Scientist: The target is a MauM/NapG family ferredoxin-type protein from Desulfuromonadia: MGDENPKGSISRRQFLKGSAVTPLALMLAGGAIASVYLRPADARGFTLRPPGAVAEKRFLAACVRCGMCAQACPYQAIKLAGGEAGAGIGTPVITPRETPCYLCQDLPCVKACPSGALDKKLEDIEQVRMGTAVIIDRESCLSIRGLRCEVCYRQCPLIDKAITLQLRHNTRTDEHTIMEPVVHKEKCVGCGICENSCVLPKPVIVVRRTVEVQKDSYDF

The starting minibinder is: QEEALKRIREILKKGKDPSYEEIKEAVKEIKREYPDDEFFIYKILYLMFQNGYSAKEIRQIYKEAQ

A model of the two together, with the target as the first chain:
Amino acid sequence: MGDENPKGSISRRQFLKGSAVTPLALMLAGGAIASVYLRPADARGFTLRPPGAVAEKRFLAACVRCGMCAQACPYQAIKLAGGEAGAGIGTPVITPRETPCYLCQDLPCVKACPSGALDKKLEDIEQVRMGTAVIIDRESCLSIRGLRCEVCYRQCPLIDKAITLQLRHNTRTDEHTIMEPVVHKEKCVGCGICENSCVLPKPVIVVRRTVEVQKDSYDF
Amino acid sequence: QEEALKRIREILKKGKDPSYEEIKEAVKEIKREYPDDEFFIYKILYLMFQNGYSAKEIRQIYKEAQ
């Protein structure tokens, strides 16, 4: 998940109790309601697009919300977003802690998409770019804390390419015994298998969306 | 803590299906005894994984062990 710069806070006027509602107050309430629906799609939390998704702005414009990708997924990893997604309502999302993308070689979700919101030029699973796995809580990671966990490394379908184990000094015990998992962002496809596989209740490795910057578009 | 780890290992020796309810109760007790030691709890979850529990099962047991 890319943590885009938060949008500036929506300024809301507090309504006075017991006052007669004026046309101006109704217009301000309408503006506050509309601003909720205009929230950026990336503020919806920790969900991913299916493999092959074009950049988010183009994705929202191109997706016809048909659900064909979700029907095509043999693992039922793709769900359609609800009203909390704002402009993204009805669009396909993957939540890795529920069910990650298993990188089907034939990319049935991409083939099923009628509009090109999932780009059919994608044929090689190593070129998938759903996001990047990031270790967000090193202090909780069992491997970094000195246990031989290695679950995220061993479950990665691009083992030794997208994720490696590197020997590190164990600063807690002052011994050279830590096998730290290291994600290589240029090779990680962002499938979410590592996030799903983390045994901890709160995963210490999570996938964040890849941020694309367009020349004429900057978010603050 | 060593006595708690020994208990967990003895429970897990019984195999996954026979140990399920016992391990859930043990995790519940350990969460109550060591509420501020998250890493100790995580070590217990790791032992469960080493003894055949999947990550999904471990997370479910952790949730149920209130």
């Amino acid at each position: 998940m890319g943590d885009e710069n938060p949008k500036g806070s929506i300024s809301r006027r507090q309504f006075l109790k017991g006052s007669a509602v004026t046309p101006l107050a109704l217009m301000l309430a309408g503006g506050a309601i509309a601003s909720v629906y205009l929230r950026p799609a990336d503020a919806r939390g920790f969900t991913l697009r299916p493999p092959g998704a074009v950049a988010e702005k183009r994705f929202l414009a191109a997706c016809v919300r048909c659900g064909m990708c979700a029907q095509a997924c043999p693992y039922q990893a793709i769900k359609l977003a609800g009203g909390e997604a704002g402009a993204g309502i009805g669009t396909p999302v993957i939540t890795p802690r529920e069910t990650p993308c298993y990188l089907c070689q034939d990319l049935p979700c991409v083939k099923a998409c009628p509009s090109g919101a999932l780009d059919k030029k994608l044929e090689d699973i190593e070129q998938v770019r759903m996001g990047t796995a990031v270790i967000i809580d090193r202090e909780s990671c069992l491997s970094i804390r000195g246990l031989r966990c290695e679950v995220c490394y061993r479950q990665c379908p691009l083992i030794d390419k997208a994720i490696t184990l590197q020997l590190r000094h164990n600063t807690r015990t002052d011994e050279h015994t830590i096998m730290e998992p290291v994600v290589h962002k240029e090779k990680c496809v962002g499938c979410g298998i590592c996030e799903n596989s983390c045994v901890l209740p709160k995963p210490v490795i999570v996938v964040r969306r890849t941020v694309e910057v367009q020349k004429d578009s900057y978010d603050f | 803590q060593e006595e708690a780890l020994k208990r967990i290992r003895e429970i897990l020796k019984k195999g996954k299906d026979p140990s399920y309810e016992e391990i859930k109760e043990a995790v519940k007790e350990i969460k109550r005894e060591y509420p501020d030691d998250e890493f100790f709890i995580y070590k217990i979850l790791y032992l469960m994984f080493q003894n055949g529990y999947s990550a999904k099962e471990i997370r479910q047991i952790y949730k149920e062990a209130q």

Colleague: All the structures and changes in binding here are predictions, not measurements.

Scientist: What does Phe39Met do, in the binder's third helix?

Colleague: Predicted affinity falls. The phenylalanine ring rests against the target's Leu142, Arg145 and Leu147, while methionine reaches only the last two. A narrow, flexible chain may cover this patch less well. The starting design remains the current lead.

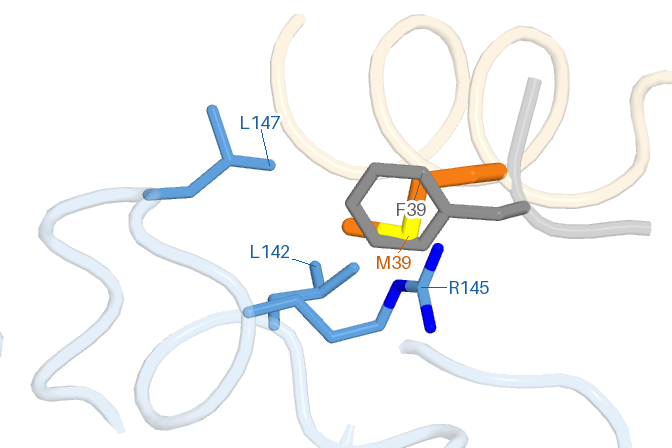
Phe39Met near target Leu142, Arg145 and Leu147, with the old side chain gray, the new one orange and target residues blue. In every panel, a dashed line is a polar contact in that particular model; the text counts only contacts that most of the models share.

Scientist: And Phe49Tyr, further along that helix?

Colleague: That swap is expected to help, and it joins the current lead. Either ring lies against target Val151 and Val199, while binder Tyr46 loses its packing with target Leu147 and Arg148. Tyrosine adds a hydroxyl capable of hydrogen bonding, but this variant's contacts don't explain the gain.

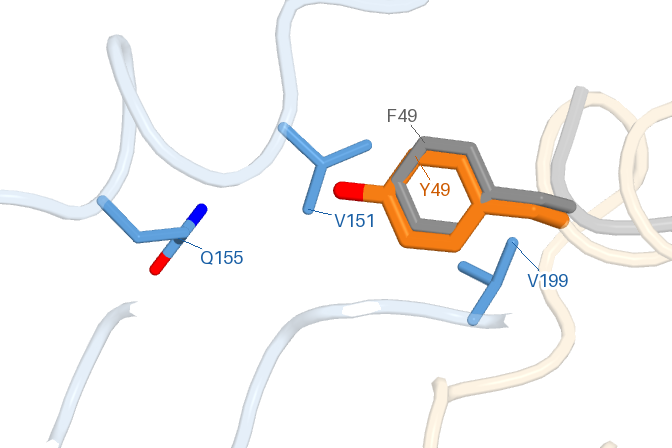
Phe49Tyr with target Val151, Gln155 and Val199.

Scientist: What about Arg59Glu with Tyr62Leu, both in the fourth helix?

Colleague: Predicted affinity falls sharply, so neither is kept. In the current lead, Arg59 hydrogen-bonds to the backbone of target Arg97, Asn196 and Cys198, and Tyr62 leans on target Pro201. The variant can't be placed reliably on the target, so its contacts are unknown, and the blame can't be divided between the swaps.

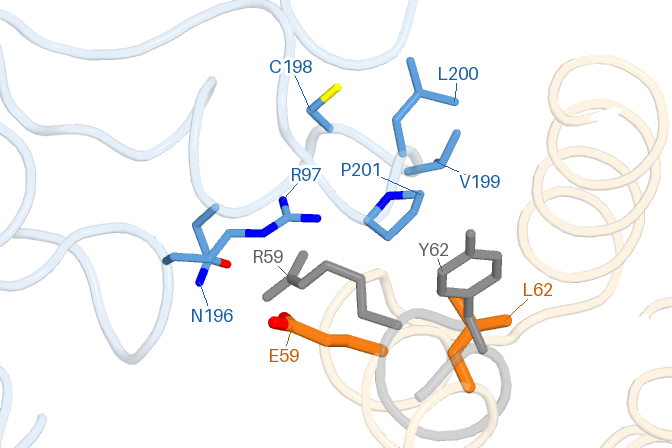
Arg59Glu and Tyr62Leu with target Arg97, Asn196, Cys198 and Pro201.

Scientist: How does Arg59Ala fare?

Colleague: It is expected to hurt, and the current lead keeps arginine. Alanine removes a positive charge close to the target's Arg97, but it also gives up the backbone hydrogen bonds and makes no lasting contact. Arginine's bonds and packing seem to outweigh any repulsion.

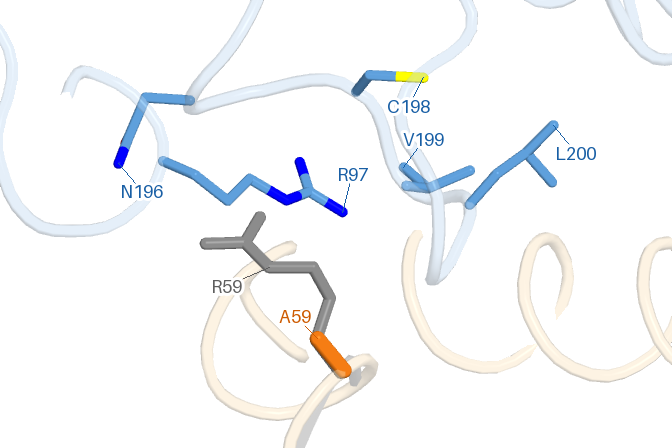
Arg59Ala with target Arg97, Asn196 and Cys198.

Scientist: Suppose Tyr42Arg, in the third helix, comes with Arg59Trp?

Colleague: There is a large fall in predicted affinity, and the pair is dropped. Binder Tyr42 had covered target Leu200 and Pro201, while Arg59 bonded to the target's backbone. No trustworthy binding arrangement emerges for the variant. A charge beside a nonpolar patch could be costly, as could a bulky ring with fewer hydrogen-bond donors, but the two effects aren't separated.

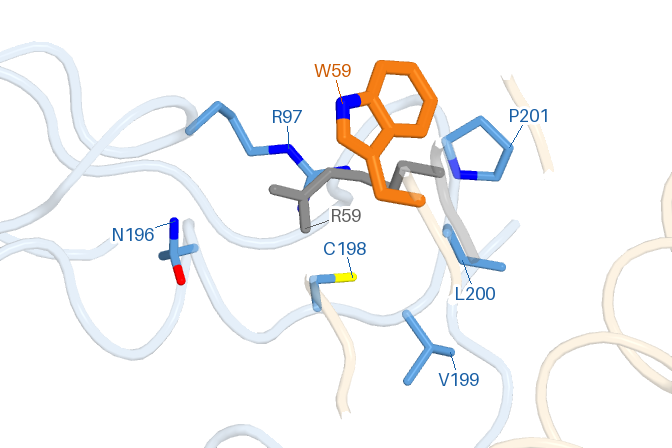
Arg59Trp with target Arg97, Asn196 and Cys198.

Scientist: What happens with Phe39Gln and Tyr42Phe together?

Colleague: Predicted affinity falls, leaving the current lead as it is. Phe42 holds the same target residues as tyrosine, Leu200 and Pro201. Gln39 still touches target Arg145 and gains a hydrogen bond to the backbone of target Glu139, but lets go of Leu142 and Leu147. That lost nonpolar packing is a plausible cause, though this pair alone can't establish it.

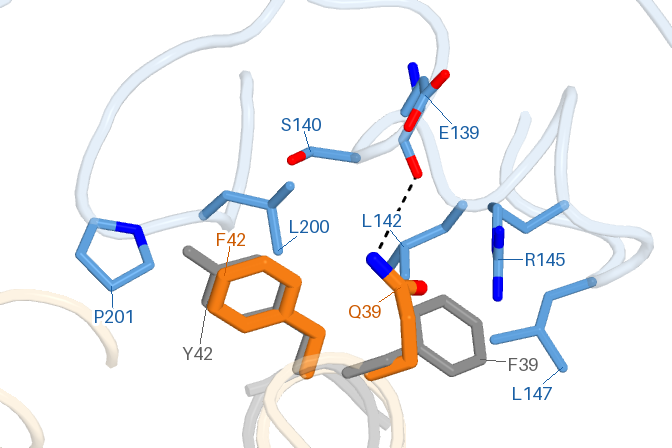
Phe39Gln and Tyr42Phe with target Glu139, Leu142, Arg145, Leu147, Leu200 and Pro201.

Scientist: And Tyr46Leu, in the third helix?

Colleague: Predicted affinity rises, so the current lead now carries Leu46 along with Tyr49. Tyr46 touched target Leu142 and Cys149 and hydrogen-bonded to the backbone of target Arg148. Leucine forfeits that bond, keeps both packing partners and adds target Leu147. A compact, branched hydrocarbon may fit these target leucines better than a long ring with a polar tip.

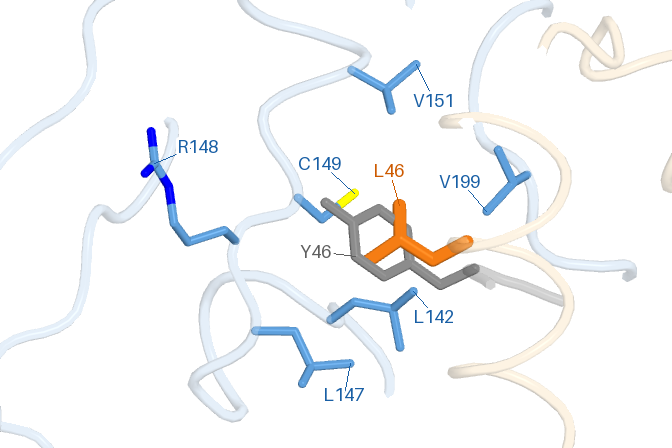
Tyr46Leu with target Leu142, Leu147, Arg148 and Cys149.

Scientist: What does Lys43Phe do, one helical turn earlier?

Colleague: It leaves predicted affinity about level, and lysine stays. Both side chains rest on target Leu147. Lysine's hydrocarbon stem may already supply what that contact needs, and the ring finds no additional partner.

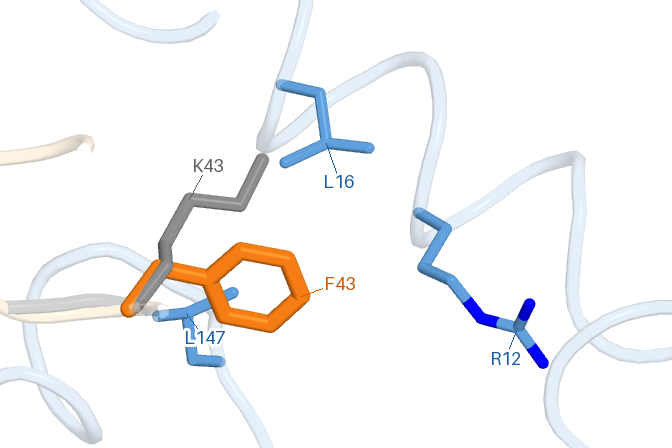
Lys43Phe with target Arg12, Leu16 and Leu147, the old binder overlaid on the new pose.

Scientist: How about Phe39Met combined with Ala55Ser, in the fourth helix?

Colleague: Little change in binding is expected, so the current lead stands. This time Met39 keeps all three of phenylalanine's partners. Ala55 sat against target Ser197 and Val199; serine stays against Ser197 and hydrogen-bonds to the backbone of target Asn196, Ser197 and Cys198. Binder Ile58 also loses its contact with target Val199. Gains and losses may cancel, or both swaps may matter little here.

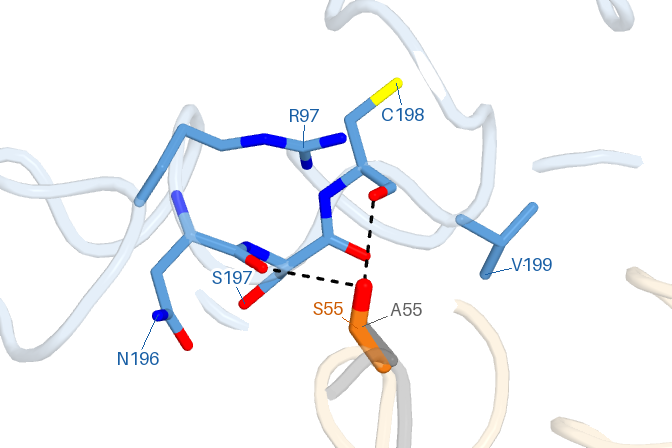
Ala55Ser with target Asn196, Ser197, Cys198 and Val199.

Scientist: And Ala55Ser paired with Ile58Val, in the same helix?

Colleague: Together they are expected to help, and both enter the current lead. Ser55 again makes the three backbone hydrogen bonds, which alanine's methyl group cannot offer. Val58 only grazes target Val199, where isoleucine packed against it. The smaller neighbour might let serine settle against the backbone, but neither swap appears alone, so the credit belongs to the pair.

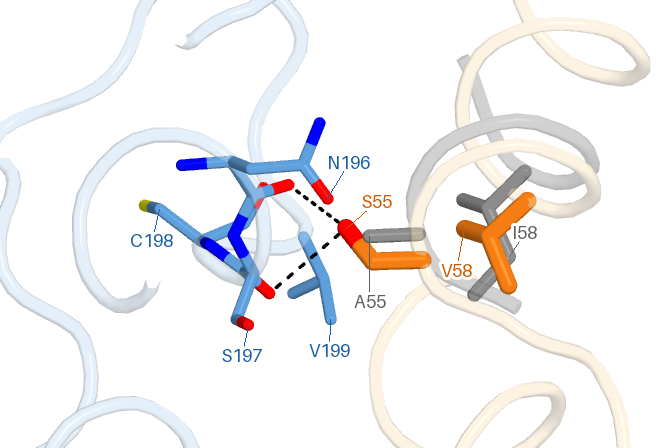
Ala55Ser and Ile58Val with target Asn196, Ser197, Cys198 and Val199.

Scientist: What about Pro35Ala, in a binder loop?

Colleague: Predicted affinity is essentially unchanged, and proline is retained. Neither residue touches the target consistently, and any extra loop flexibility from alanine seems to matter little.

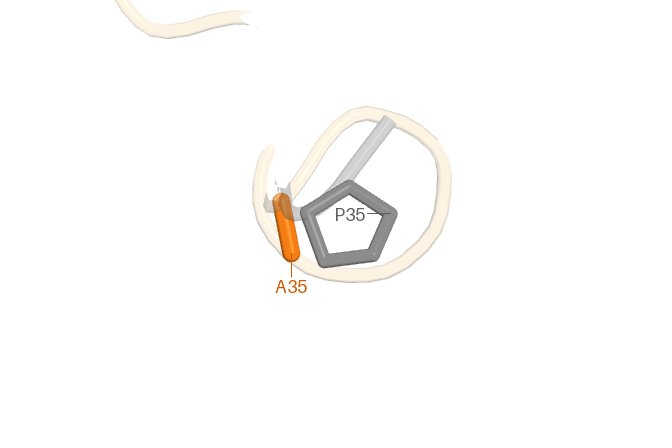
Pro35Ala, with no target residue near enough to draw.

Scientist: What comes of Phe39Asn with Tyr42Glu?

Colleague: This variant is expected to hurt binding and isn't kept. Asn39 hydrogen-bonds to target Arg145, and Glu42 forms a salt bridge with it while still touching target Leu200. Binder Ser55 also picks up target Val199. However, the rings' packing on target Leu142, Leu147 and Pro201 disappears, as does binder Lys43's contact with Leu147. Polar groups must shed water to pair up, so the new bonds probably don't repay the lost nonpolar contact.

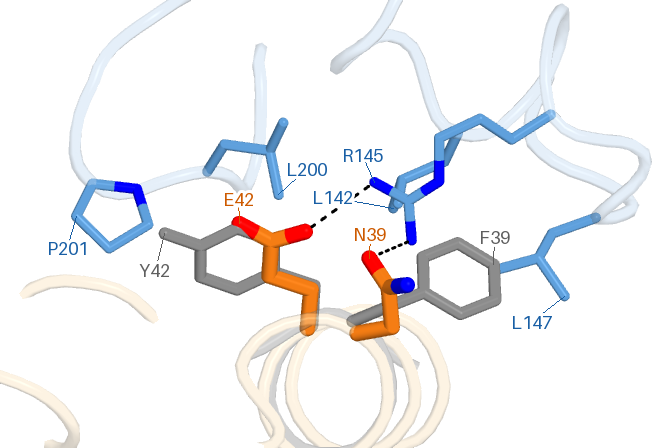
Phe39Asn and Tyr42Glu with target Leu142, Arg145, Leu147, Leu200 and Pro201.

Scientist: What does Arg59Glu do by itself?

Colleague: Predicted affinity falls steeply, so arginine stays. Glutamate forms a salt bridge with target Arg97, but loses the hydrogen bonds that arginine makes in the current lead to the backbone of target Arg97 and Asn196. Backbone carbonyls need donors, and a carboxylate would tend to repel them. That may explain why glutamate appears more damaging than alanine, despite complementing the nearby charge.

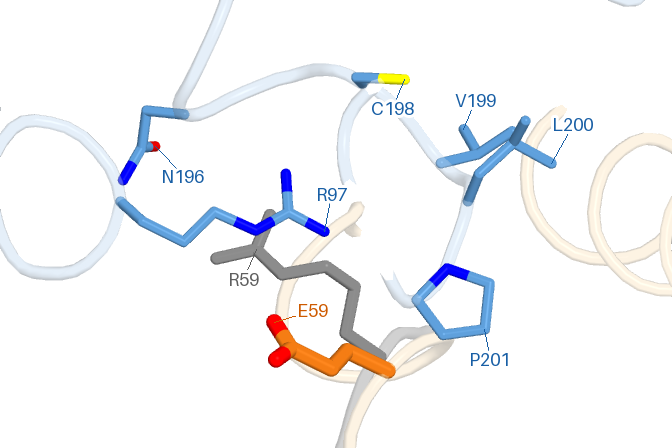
Arg59Glu with target Arg97, Asn196 and Cys198.

Scientist: And Gln50Asn, in the third helix?

Colleague: It is expected to be roughly neutral and isn't adopted. Glutamine just brushes target Arg148, and the shorter asparagine has no persistent contact. There was apparently little to lose.

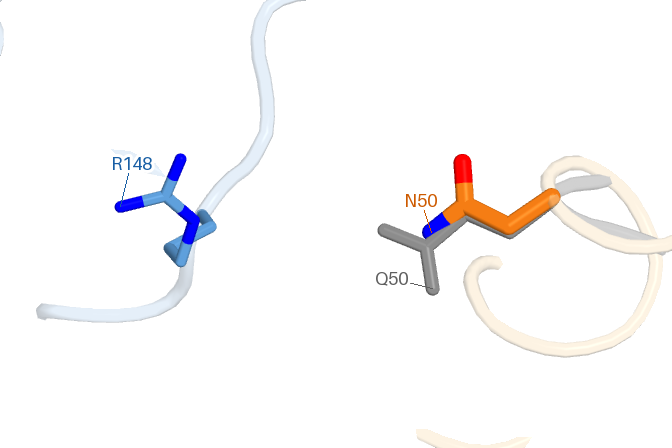
Gln50Asn with target Arg148.

Scientist: How does Tyr42Phe fare alone?

Colleague: Predicted affinity holds about steady, and the current lead keeps tyrosine. Both rings cover target Leu200 and Pro201, and binder Arg59 gains a contact with Leu200. The hydroxyl looks dispensable, which points toward Phe39Gln as the trouble in the earlier pair, although the surrounding design has since changed.

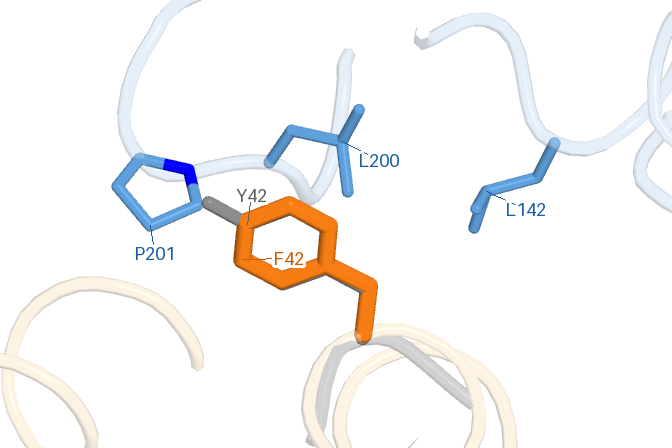
Tyr42Phe with target Leu142, Leu200 and Pro201.

Scientist: And Tyr42Trp?

Colleague: No real shift in affinity is predicted, so tyrosine stays. Tryptophan keeps target Leu200 and trades Pro201 for target Ser140 and Leu142. The site seems to accept different aromatic shapes without rewarding extra size.

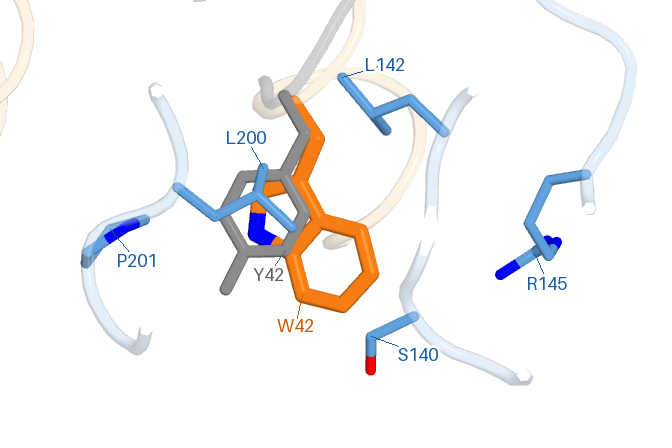
Tyr42Trp with target Ser140, Leu142, Leu200 and Pro201.

Scientist: Which design comes out best overall?

Colleague: The one carrying Tyr46Leu, Phe49Tyr, Ala55Ser and Ile58Val. Its predicted affinity is far above the starting design's, and its interface is modelled with confidence. Its sequence is: QEEALKRIREILKKGKDPSYEEIKEAVKEIKREYPDDEFFIYKILLLMYQNGYSSKEVRQIYKEAQ

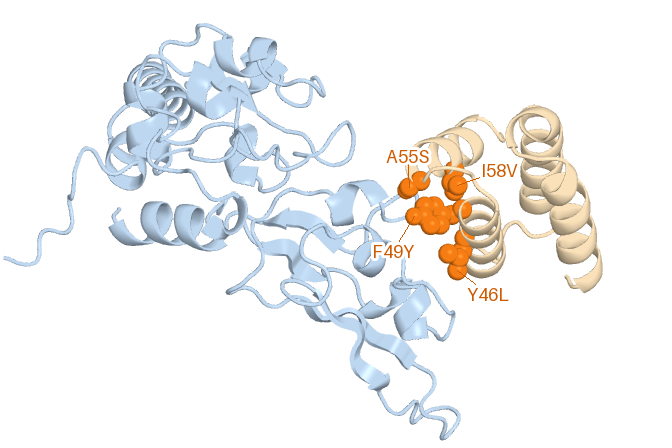
The final complex, with the target pale blue, the binder pale orange and side chains that differ from the start as orange spheres.

Scientist: So what does this target want from a binder?

Colleague: Along the binder's third helix, the predictions favor nonpolar packing. Phe39 and Leu46 cover target Leu142 and Leu147, and an aromatic residue at 42 meets target Leu200. Tyr49 lies on target Val151 and Val199, and in the final model it also hydrogen-bonds to target Gln155.

On the fourth helix, they favor side chains that donate hydrogen bonds to the target's backbone: Arg59, and Ser55 in combination with Val58. Binder Leu45 and Tyr62 also touch target Pro201, and binder Lys56 bonds to the backbone of target Glu98, but no variant isolates their worth. The swaps at binder positions 35, 43 and 50 make little predicted difference.

The predictions argue against trading the rings at 39 and 42 for polar side chains, and most strongly against making 59 acidic to match target Arg97. In both cases, a new salt bridge comes with weaker predicted binding.